# Redesigning an antibody Fv against a bacterial cold shock domain

The target was a bacterial cold shock domain-containing protein: MASTNGTVKRLVSDKGFGFVAAADGNEYFFHQSSCAVPFDQLREGDSVTFETGQGPKGPRAENVRKSGS

The starting binder was an antibody Fv: VH: QVQLQESGPGLVKPSETLSLTCTVSGGSSNVLVIIYGWIRQPPGKGLEWIGSILNDGITLYNPSLKSRVTISVDTSKNQFSLKMNSMTAADTAVYYCARDDYTENKLSPKGDLDYDDYWGQGTLVTVSS VL: QSALTQPPSVSGAPGQRVAISCTGSSADVRPGGYFHWYQQLPRTAPKLLIYGNTKRASGVPDRFSGSQSGTSASLVITGLQPEDEADYFCQSYLYKSQSFVFGTGTKVTVL

Structure prediction before any mutation:
Amino acid sequence: MASTNGTVKRLVSDKGFGFVAAADGNEYFFHQSSCAVPFDQLREGDSVTFETGQGPKGPRAENVRKSGS
Amino acid sequence: QVQLQESGPGLVKPSETLSLTCTVSGGSSNVLVIIYGWIRQPPGKGLEWIGSILNDGITLYNPSLKSRVTISVDTSKNQFSLKMNSMTAADTAVYYCARDDYTENKLSPKGDLDYDDYWGQGTLVTVSS
Amino acid sequence: QSALTQPPSVSGAPGQRVAISCTGSSADVRPGGYFHWYQQLPRTAPKLLIYGNTKRASGVPDRFSGSQSGTSASLVITGLQPEDEADYFCQSYLYKSQSFVFGTGTKVTVL
Repeated sequence: MASTNGTVKRLVSDKGFGFVAAADGNEYFFHQSSCAVPFDQLREGDSVTFETGQGPKGPRAENVRKSGS
Repeated sequence: QVQLQESGPGLVKPSETLSLTCTVSGGSSNVLVIIYGWIRQPPGKGLEWIGSILNDGITLYNPSLKSRVTISVDTSKNQFSLKMNSMTAADTAVYYCARDDYTENKLSPKGDLDYDDYWGQGTLVTVSS
Repeated sequence: QSALTQPPSVSGAPGQRVAISCTGSSADVRPGGYFHWYQQLPRTAPKLLIYGNTKRASGVPDRFSGSQSGTSASLVITGLQPEDEADYFCQSYLYKSQSFVFGTGTKVTVL
């Protein structure tokens, strides 16, 4: 799977999910269980990398992690 | 305007499996995230979350119940279900189904989400020989 | 035992202010978390009052307000009315166990 760069657009921290926005114009849903970094360390606006996938309601992000370099 | 209705048996024998279904009617097509949940309340006691399933298929369970609980959704029937194995008298409770909806607020320049919360009326399940 | 502890009961006369605490266990609850509050009238399903610490659900009077500090939250009812006599539950999400948890519940009695 190819890695994709994006930005944390929305966090619903009280329910453990959020969305990342990528340059392709899509928003990708993610749940805490798909984070490689502790979810409580994420903030809206953070740069992340992730693998793309498809969920029942549309695009999803897997293996969400903060951008290193 | 979302409405939830629990259905299933009111009486379960010890060691048997509880099976409940929640039928969902009404609602909007513009919901970004849906969380389906099951919550129970023993008579005269507090609320205990059993588990939830997100519209992306992720299931979350109360750690104390996880070994005997399964939650599933059937979108073609607008239903979601609870199975709980190995019932005991301690499992006697009112069982509620619930649904949380997150919808994009198009009037918000930042894309804030609106939150709506829906519960069924509850169904009493008694575990007794 | 619940990670969210509430007093078992509080009481007040009509028109008074009452506050309900929701104390999070430091082992389970992260600082700056978000709390929801539910009202449960006798023999009815719970009803959302406050979400995201401070936001009132649709149709909830402004005499209900919520706040958060550290690992704890508070629900305040001003101008207490007879119809406010109910059970009140806080609720939060525990990141460590990826689970939702309700507080122990508080019965509000209007004297």

Binder residues are marked HC (heavy chain) or LC (light chain), and unmarked residues belong to the target. Numbering runs sequentially along each chain and follows no antibody scheme.

The site centered on the target's strands, where Phe17, Phe19, Phe29 and His31 formed an aromatic patch, with the basic Arg10, Lys57 and Arg60 nearby. Loops contributed Ser13, Asp14, Lys15, Gln32, Ser33 and Pro56, and a helix added Phe39 and Asp40. The HC covered the aromatic patch, the LC reached the helix and much of the loop surface, and both met at Lys15.

All structures and outcomes here are model predictions, untested by experiment. Each step made one or more replacements in the parent, the best design up to that point.

Step 1. HC I35D + LC Y34H + LC F100Q changed an isoleucine that lay against Lys15 and Phe17, a tyrosine against Ser13 and Asp14, and a phenylalanine against Lys15. Relative to the parent, the set seemed to leave predicted complex formation about the same, and it was not kept. HC Asp35 formed a salt bridge with Lys15, LC His34 touched Asp14, and LC Gln100 stayed against Lys15. The new charge pair may have offset lost packing, including that of HC Leu54 on His31.

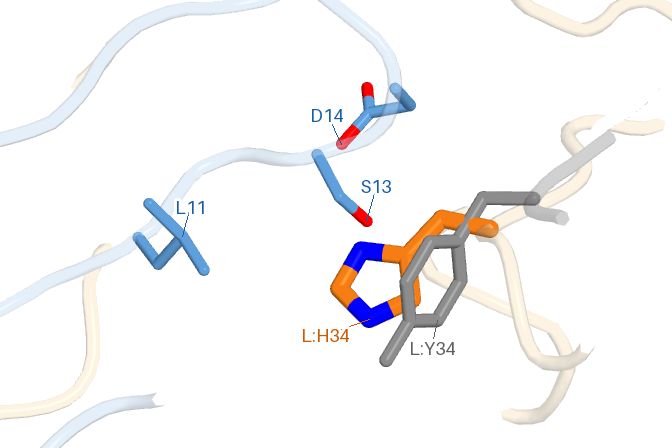
LC Y34H is shown with Leu11, Ser13 and Asp14, with the old side chain in gray, the new one in orange and target residues in blue. Throughout, dashed lines are the polar contacts of just the one model drawn; the text follows the consensus of the predictions, so the two can differ.

Step 2. HC G111S replaced a CDR-H3 glycine whose backbone hydrogen-bonded to Arg10. With this replacement, predicted binding stayed put, and so did the parent. The serine only grazed Glu44, while the Arg10 bond and the contact between HC Ile58 and His31 disappeared, suggesting that neither was essential.

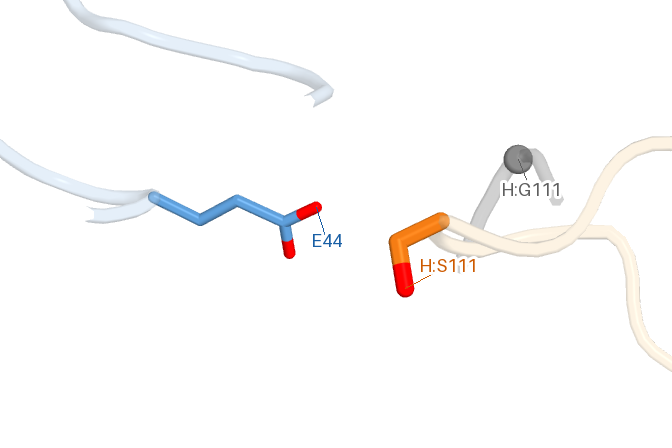
HC G111S is shown near target Glu44, with the old binder overlaid on the new pose.

Step 3. HC L32A shortened a CDR-H1 leucine that only brushed Arg10 and Lys57. Our model estimated that it diminished binding, and it was dropped. The complex could not be modelled reliably, and such faint original contacts do not explain the loss. Perhaps the leucine helped shape its loop.

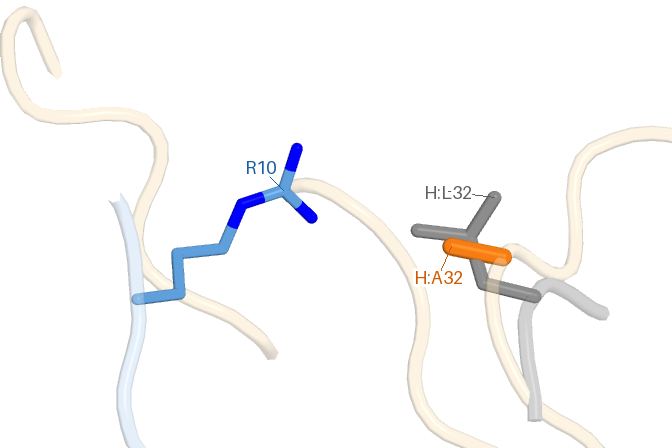
HC L32A is shown with target Arg10.

Step 4. HC G111R put a long, positive side chain on the glycine that bonded to Arg10. Modelled complex formation appeared unaffected, so the parent stood. The backbone hydrogen bond survived, and since such a bond needs no particular side chain, this position may simply have had room to spare.

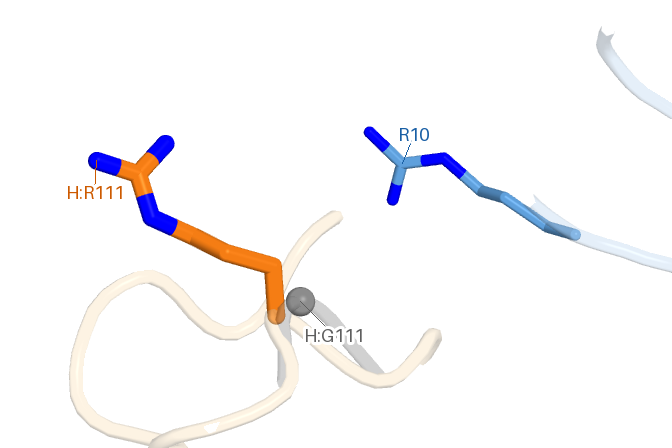
HC G111R is shown with target Arg10.

Step 5. HC Y115V + LC Y34F + LC Q98R replaced a tyrosine hydrogen-bonded to Lys15, the tyrosine over Ser13 and Asp14, and a glutamine against Gln32. With these in place, predicted binding went down, and the set was discarded. No dependable structure emerged. Valine cannot make the tyrosine's side-chain hydrogen bond, and arginine brought positive charge to a site rich in basic residues, but no single replacement could be blamed.

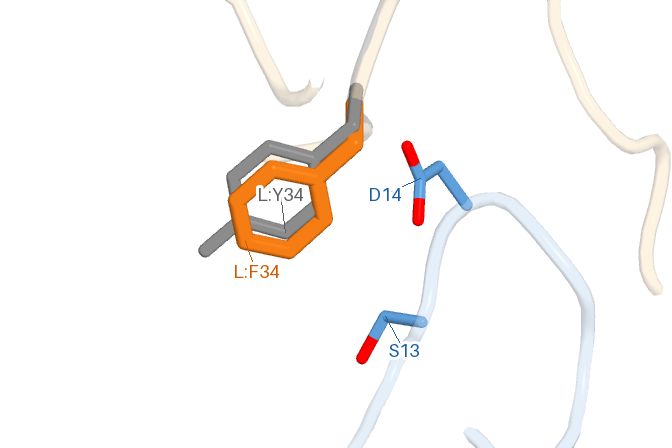
LC Y34F is shown with target Ser13 and Asp14.

Step 6. HC G57A + HC L113A + LC Y34D altered a glycine that skimmed Pro56, a leucine resting on Arg10, and again the tyrosine over Ser13 and Asp14. Our model estimated essentially no change in binding, and the parent was retained. HC Ala57 settled against Pro56, while HC Ala113 scarcely reached Arg10. LC Asp34 made a backbone hydrogen bond to Ser13 but sat against the like-charged Asp14, and HC Asp56 lost its salt bridge to Arg60. Gains and losses may have cancelled.

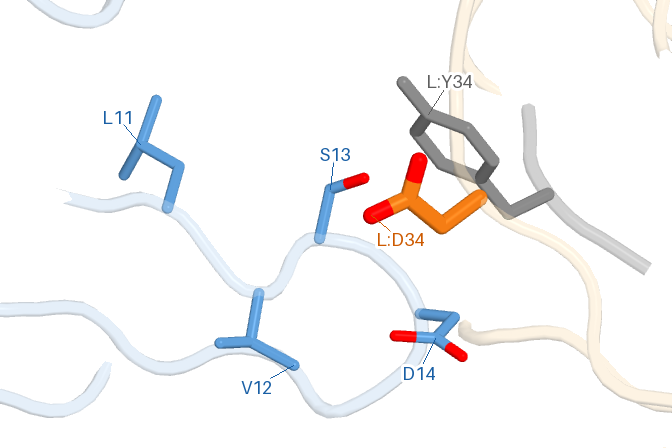
LC Y34D is shown with target Leu11, Val12, Ser13 and Asp14.

Step 7. LC Y34R changed only the tyrosine that covered Ser13 and Asp14. Relative to the parent, it seemed to make little difference to computed complex formation and was not adopted. The arginine lay against Asp14 without forming a salt bridge. Elsewhere, LC Gln91 gained a hydrogen bond to Lys15, possibly offset by repulsion as LC Arg30 approached Arg43.

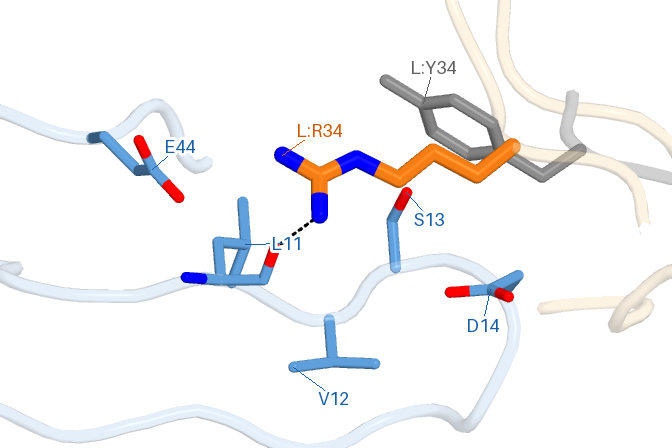
LC Y34R is shown with target Leu11, Val12, Ser13, Asp14 and Glu44.

Step 8. LC Q98M replaced the CDR-L3 glutamine that leaned on Gln32. With methionine there, predicted binding went up, and this design became the parent. The new side chain touched both Gln32 and Ser33. Flexible and less polar than glutamine, it probably fitted along this loop at a lower cost in shedding water.

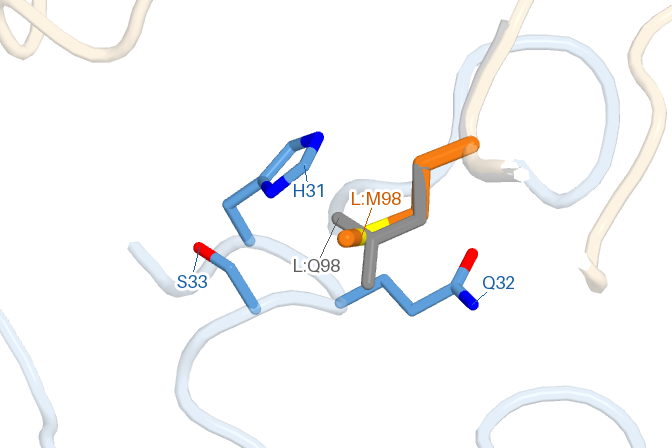
LC Q98M is shown with target His31, Gln32 and Ser33.

Step 9. HC L54F enlarged a CDR-H2 leucine that contacted His31. Our model estimated that it boosted binding greatly, and it was carried forward. The phenylalanine kept His31 and also reached Phe17, although LC Tyr95 lost some packing against Ser13. A broad, flat ring likely covered the exposed aromatic patch more fully than a branched aliphatic chain could.

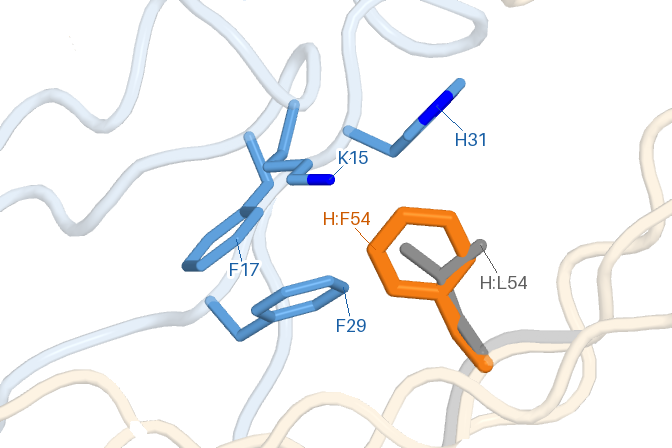
HC L54F is shown with target Lys15, Phe17, Phe29 and His31.

Step 10. LC Y95R replaced a tyrosine that lay against Phe39 and Asp40, hydrogen-bonded to the Ser13 backbone, and bonded through its own backbone to Gln32. Relative to the parent, it was predicted to strongly disfavor complex formation and was rejected. Arginine kept the Gln32 bond and formed a salt bridge with Asp40, but lost Phe39 and Ser13. A charge pair was apparently a poor trade for a ring that both packed and hydrogen-bonded.

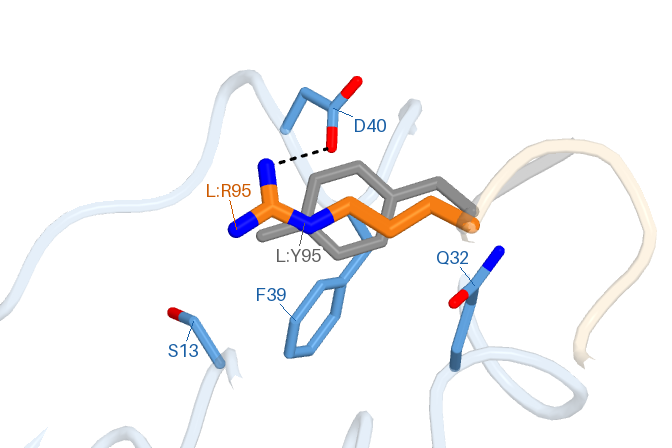
LC Y95R is shown with target Ser13, Gln32, Phe39 and Asp40.

Step 11. HC E104W replaced the CDR-H3 glutamate that formed a salt bridge with Arg10. With tryptophan there, expected binding went down, so the glutamate stayed. The indole ring rested on Arg10, but that contact probably could not make up for the missing negative charge.

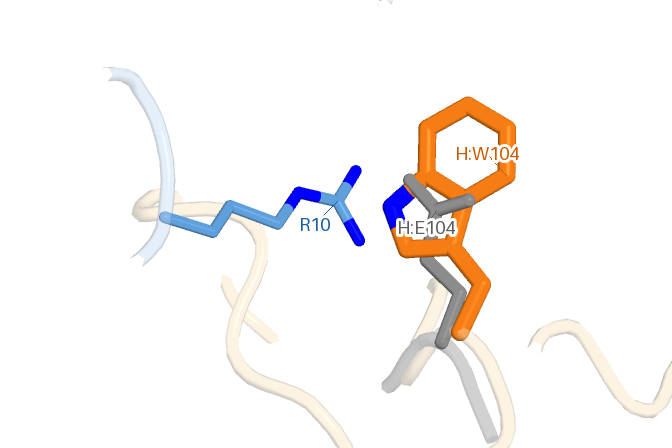
HC E104W is shown with target Arg10.

Step 12. HC F54E put an acid in place of the ring spanning Phe17 and His31. Our model estimated that it diminished binding, and the phenylalanine was kept. Glutamate touched His31 alone, and HC Ile35 and HC Tyr102 lost their packing against Lys15. Like leucine before it, glutamate missed Phe17, supporting the idea that this position benefited from spanning both target rings.

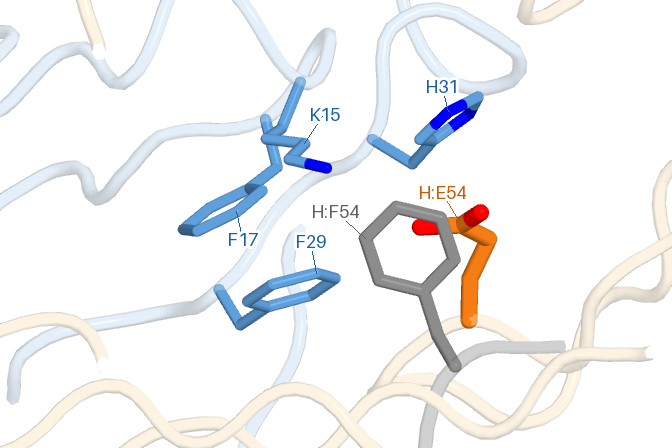
HC F54E is shown with target Lys15, Phe17, Phe29 and His31.

Step 13. HC L113N swapped the leucine on Arg10 for a polar residue of similar size. It seemed to disfavor modelled complex formation, and the parent stood. Asparagine made no lasting target contact, while HC Tyr102 and HC Tyr115 rearranged theirs. Alanine had been tolerated with little Arg10 contact in step 6, so polarity may have mattered more than lost packing, though the accompanying replacements could have masked a cost there.

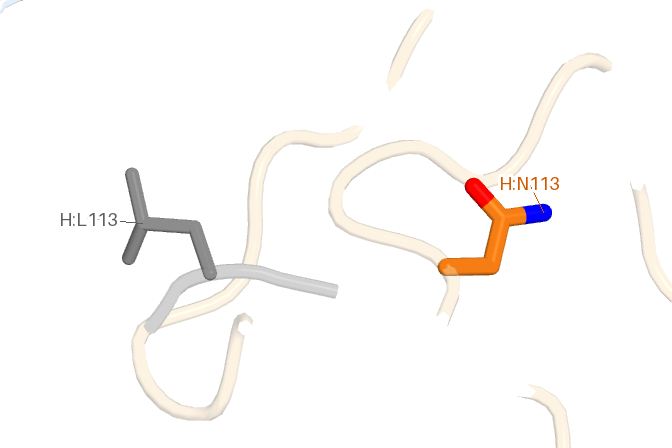
HC L113N is shown with the old binder overlaid on the new pose and no target residue near enough to draw.

Step 14. HC D56E + HC T59I + HC D117N changed an aspartate that touched Phe29 and paired with Arg60, plus two residues without steady target contacts. With all three made, predicted binding went up, giving a new parent. HC Glu56 lay against Phe29 and Lys57, and a backbone hydrogen bond to Arg60 replaced the salt bridge. HC Ile59 and HC Asn117 stayed off the target. Glutamate's longer reach was a plausible cause, but indirect effects of the other two could not be excluded.

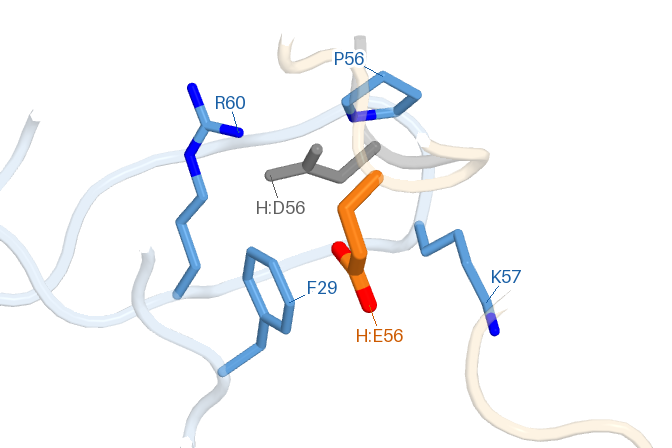
HC D56E is shown with target Phe29, Pro56, Lys57 and Arg60.

Step 15. HC L107S replaced a CDR-H3 leucine with no persistent target contact. Our model estimated that binding was about unchanged, and the leucine remained. Serine did not engage the target either, as expected for a position outside the interface.

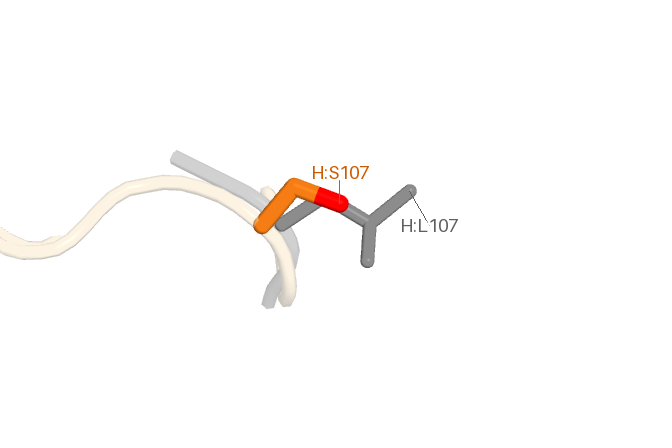
HC L107S is shown with no target residue near enough to draw.

Step 16. HC L113H replaced the leucine resting on Arg10 with a polar ring. Relative to the parent, it was predicted to disfavor complex formation and was dropped. Histidine both touched and hydrogen-bonded to Arg10, and HC Tyr102 and HC Tyr115 gained hydrogen bonds too, so the contacts alone do not explain the decline. As with asparagine, a polar group may have suited this spot less well than leucine.

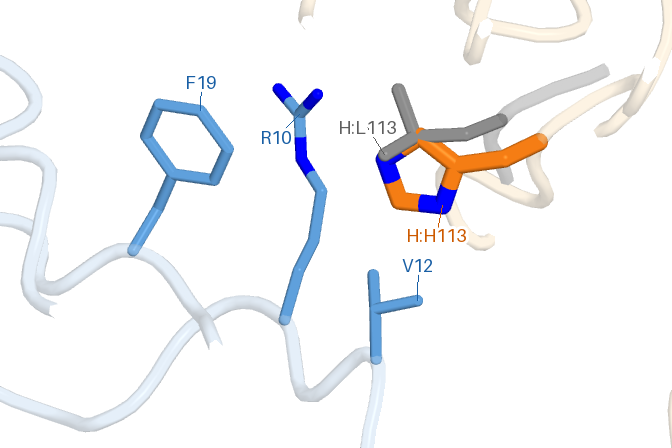
HC L113H is shown with target Arg10, Val12 and Phe19.

The best design came from step 14 and carried HC L54F + HC D56E + HC T59I + HC D117N + LC Q98M. It was predicted to bind far better than the start, with a confidently modelled interface.

Its sequence was: VH: QVQLQESGPGLVKPSETLSLTCTVSGGSSNVLVIIYGWIRQPPGKGLEWIGSIFNEGIILYNPSLKSRVTISVDTSKNQFSLKMNSMTAADTAVYYCARDDYTENKLSPKGDLDYDNYWGQGTLVTVSS VL: QSALTQPPSVSGAPGQRVAISCTGSSADVRPGGYFHWYQQLPRTAPKLLIYGNTKRASGVPDRFSGSQSGTSASLVITGLQPEDEADYFCQSYLYKSMSFVFGTGTKVTVL

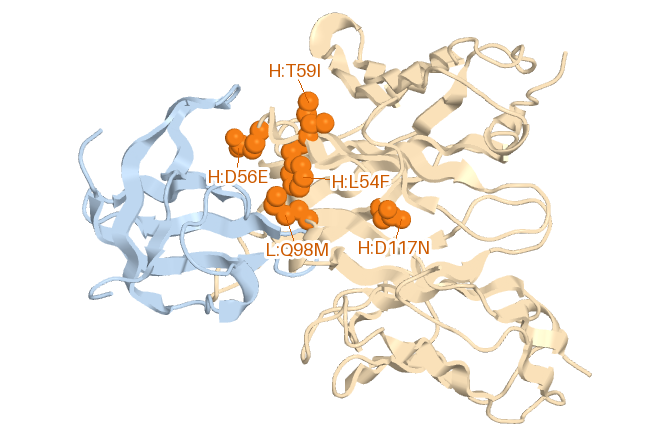
The whole final complex is shown with the target in pale blue, the binder in pale orange and side chains that differ from the start as orange spheres.

For this target, the predictions favored nonpolar cover over the aromatic patch, above all a phenylalanine at HC 54 spanning Phe17 and His31, alongside HC Val33, HC Ile58, HC Leu60 and HC Tyr102. They also favored tyrosine at LC 95, linking Ser13 to Phe39, and methionine at LC 98 along Gln32 and Ser33. Arg10 was best served by an acid at HC 104 and a leucine at HC 113. Glutamate at HC 56 was favored only as part of a trio. The salt bridges from HC Asp100 to Lys15 and from LC Arg30 to Asp40 were present in the final design, as were the loop contacts of LC His36 and LC Tyr93, but those positions were never varied.

The predictions argued against giving up the rings at HC 54 or LC 95, even when a salt bridge was gained, and against tryptophan at HC 104, polar residues at HC 113 or trimming HC Leu32. LC 34, HC 107 and HC 111 tolerated replacement but offered no predicted gain.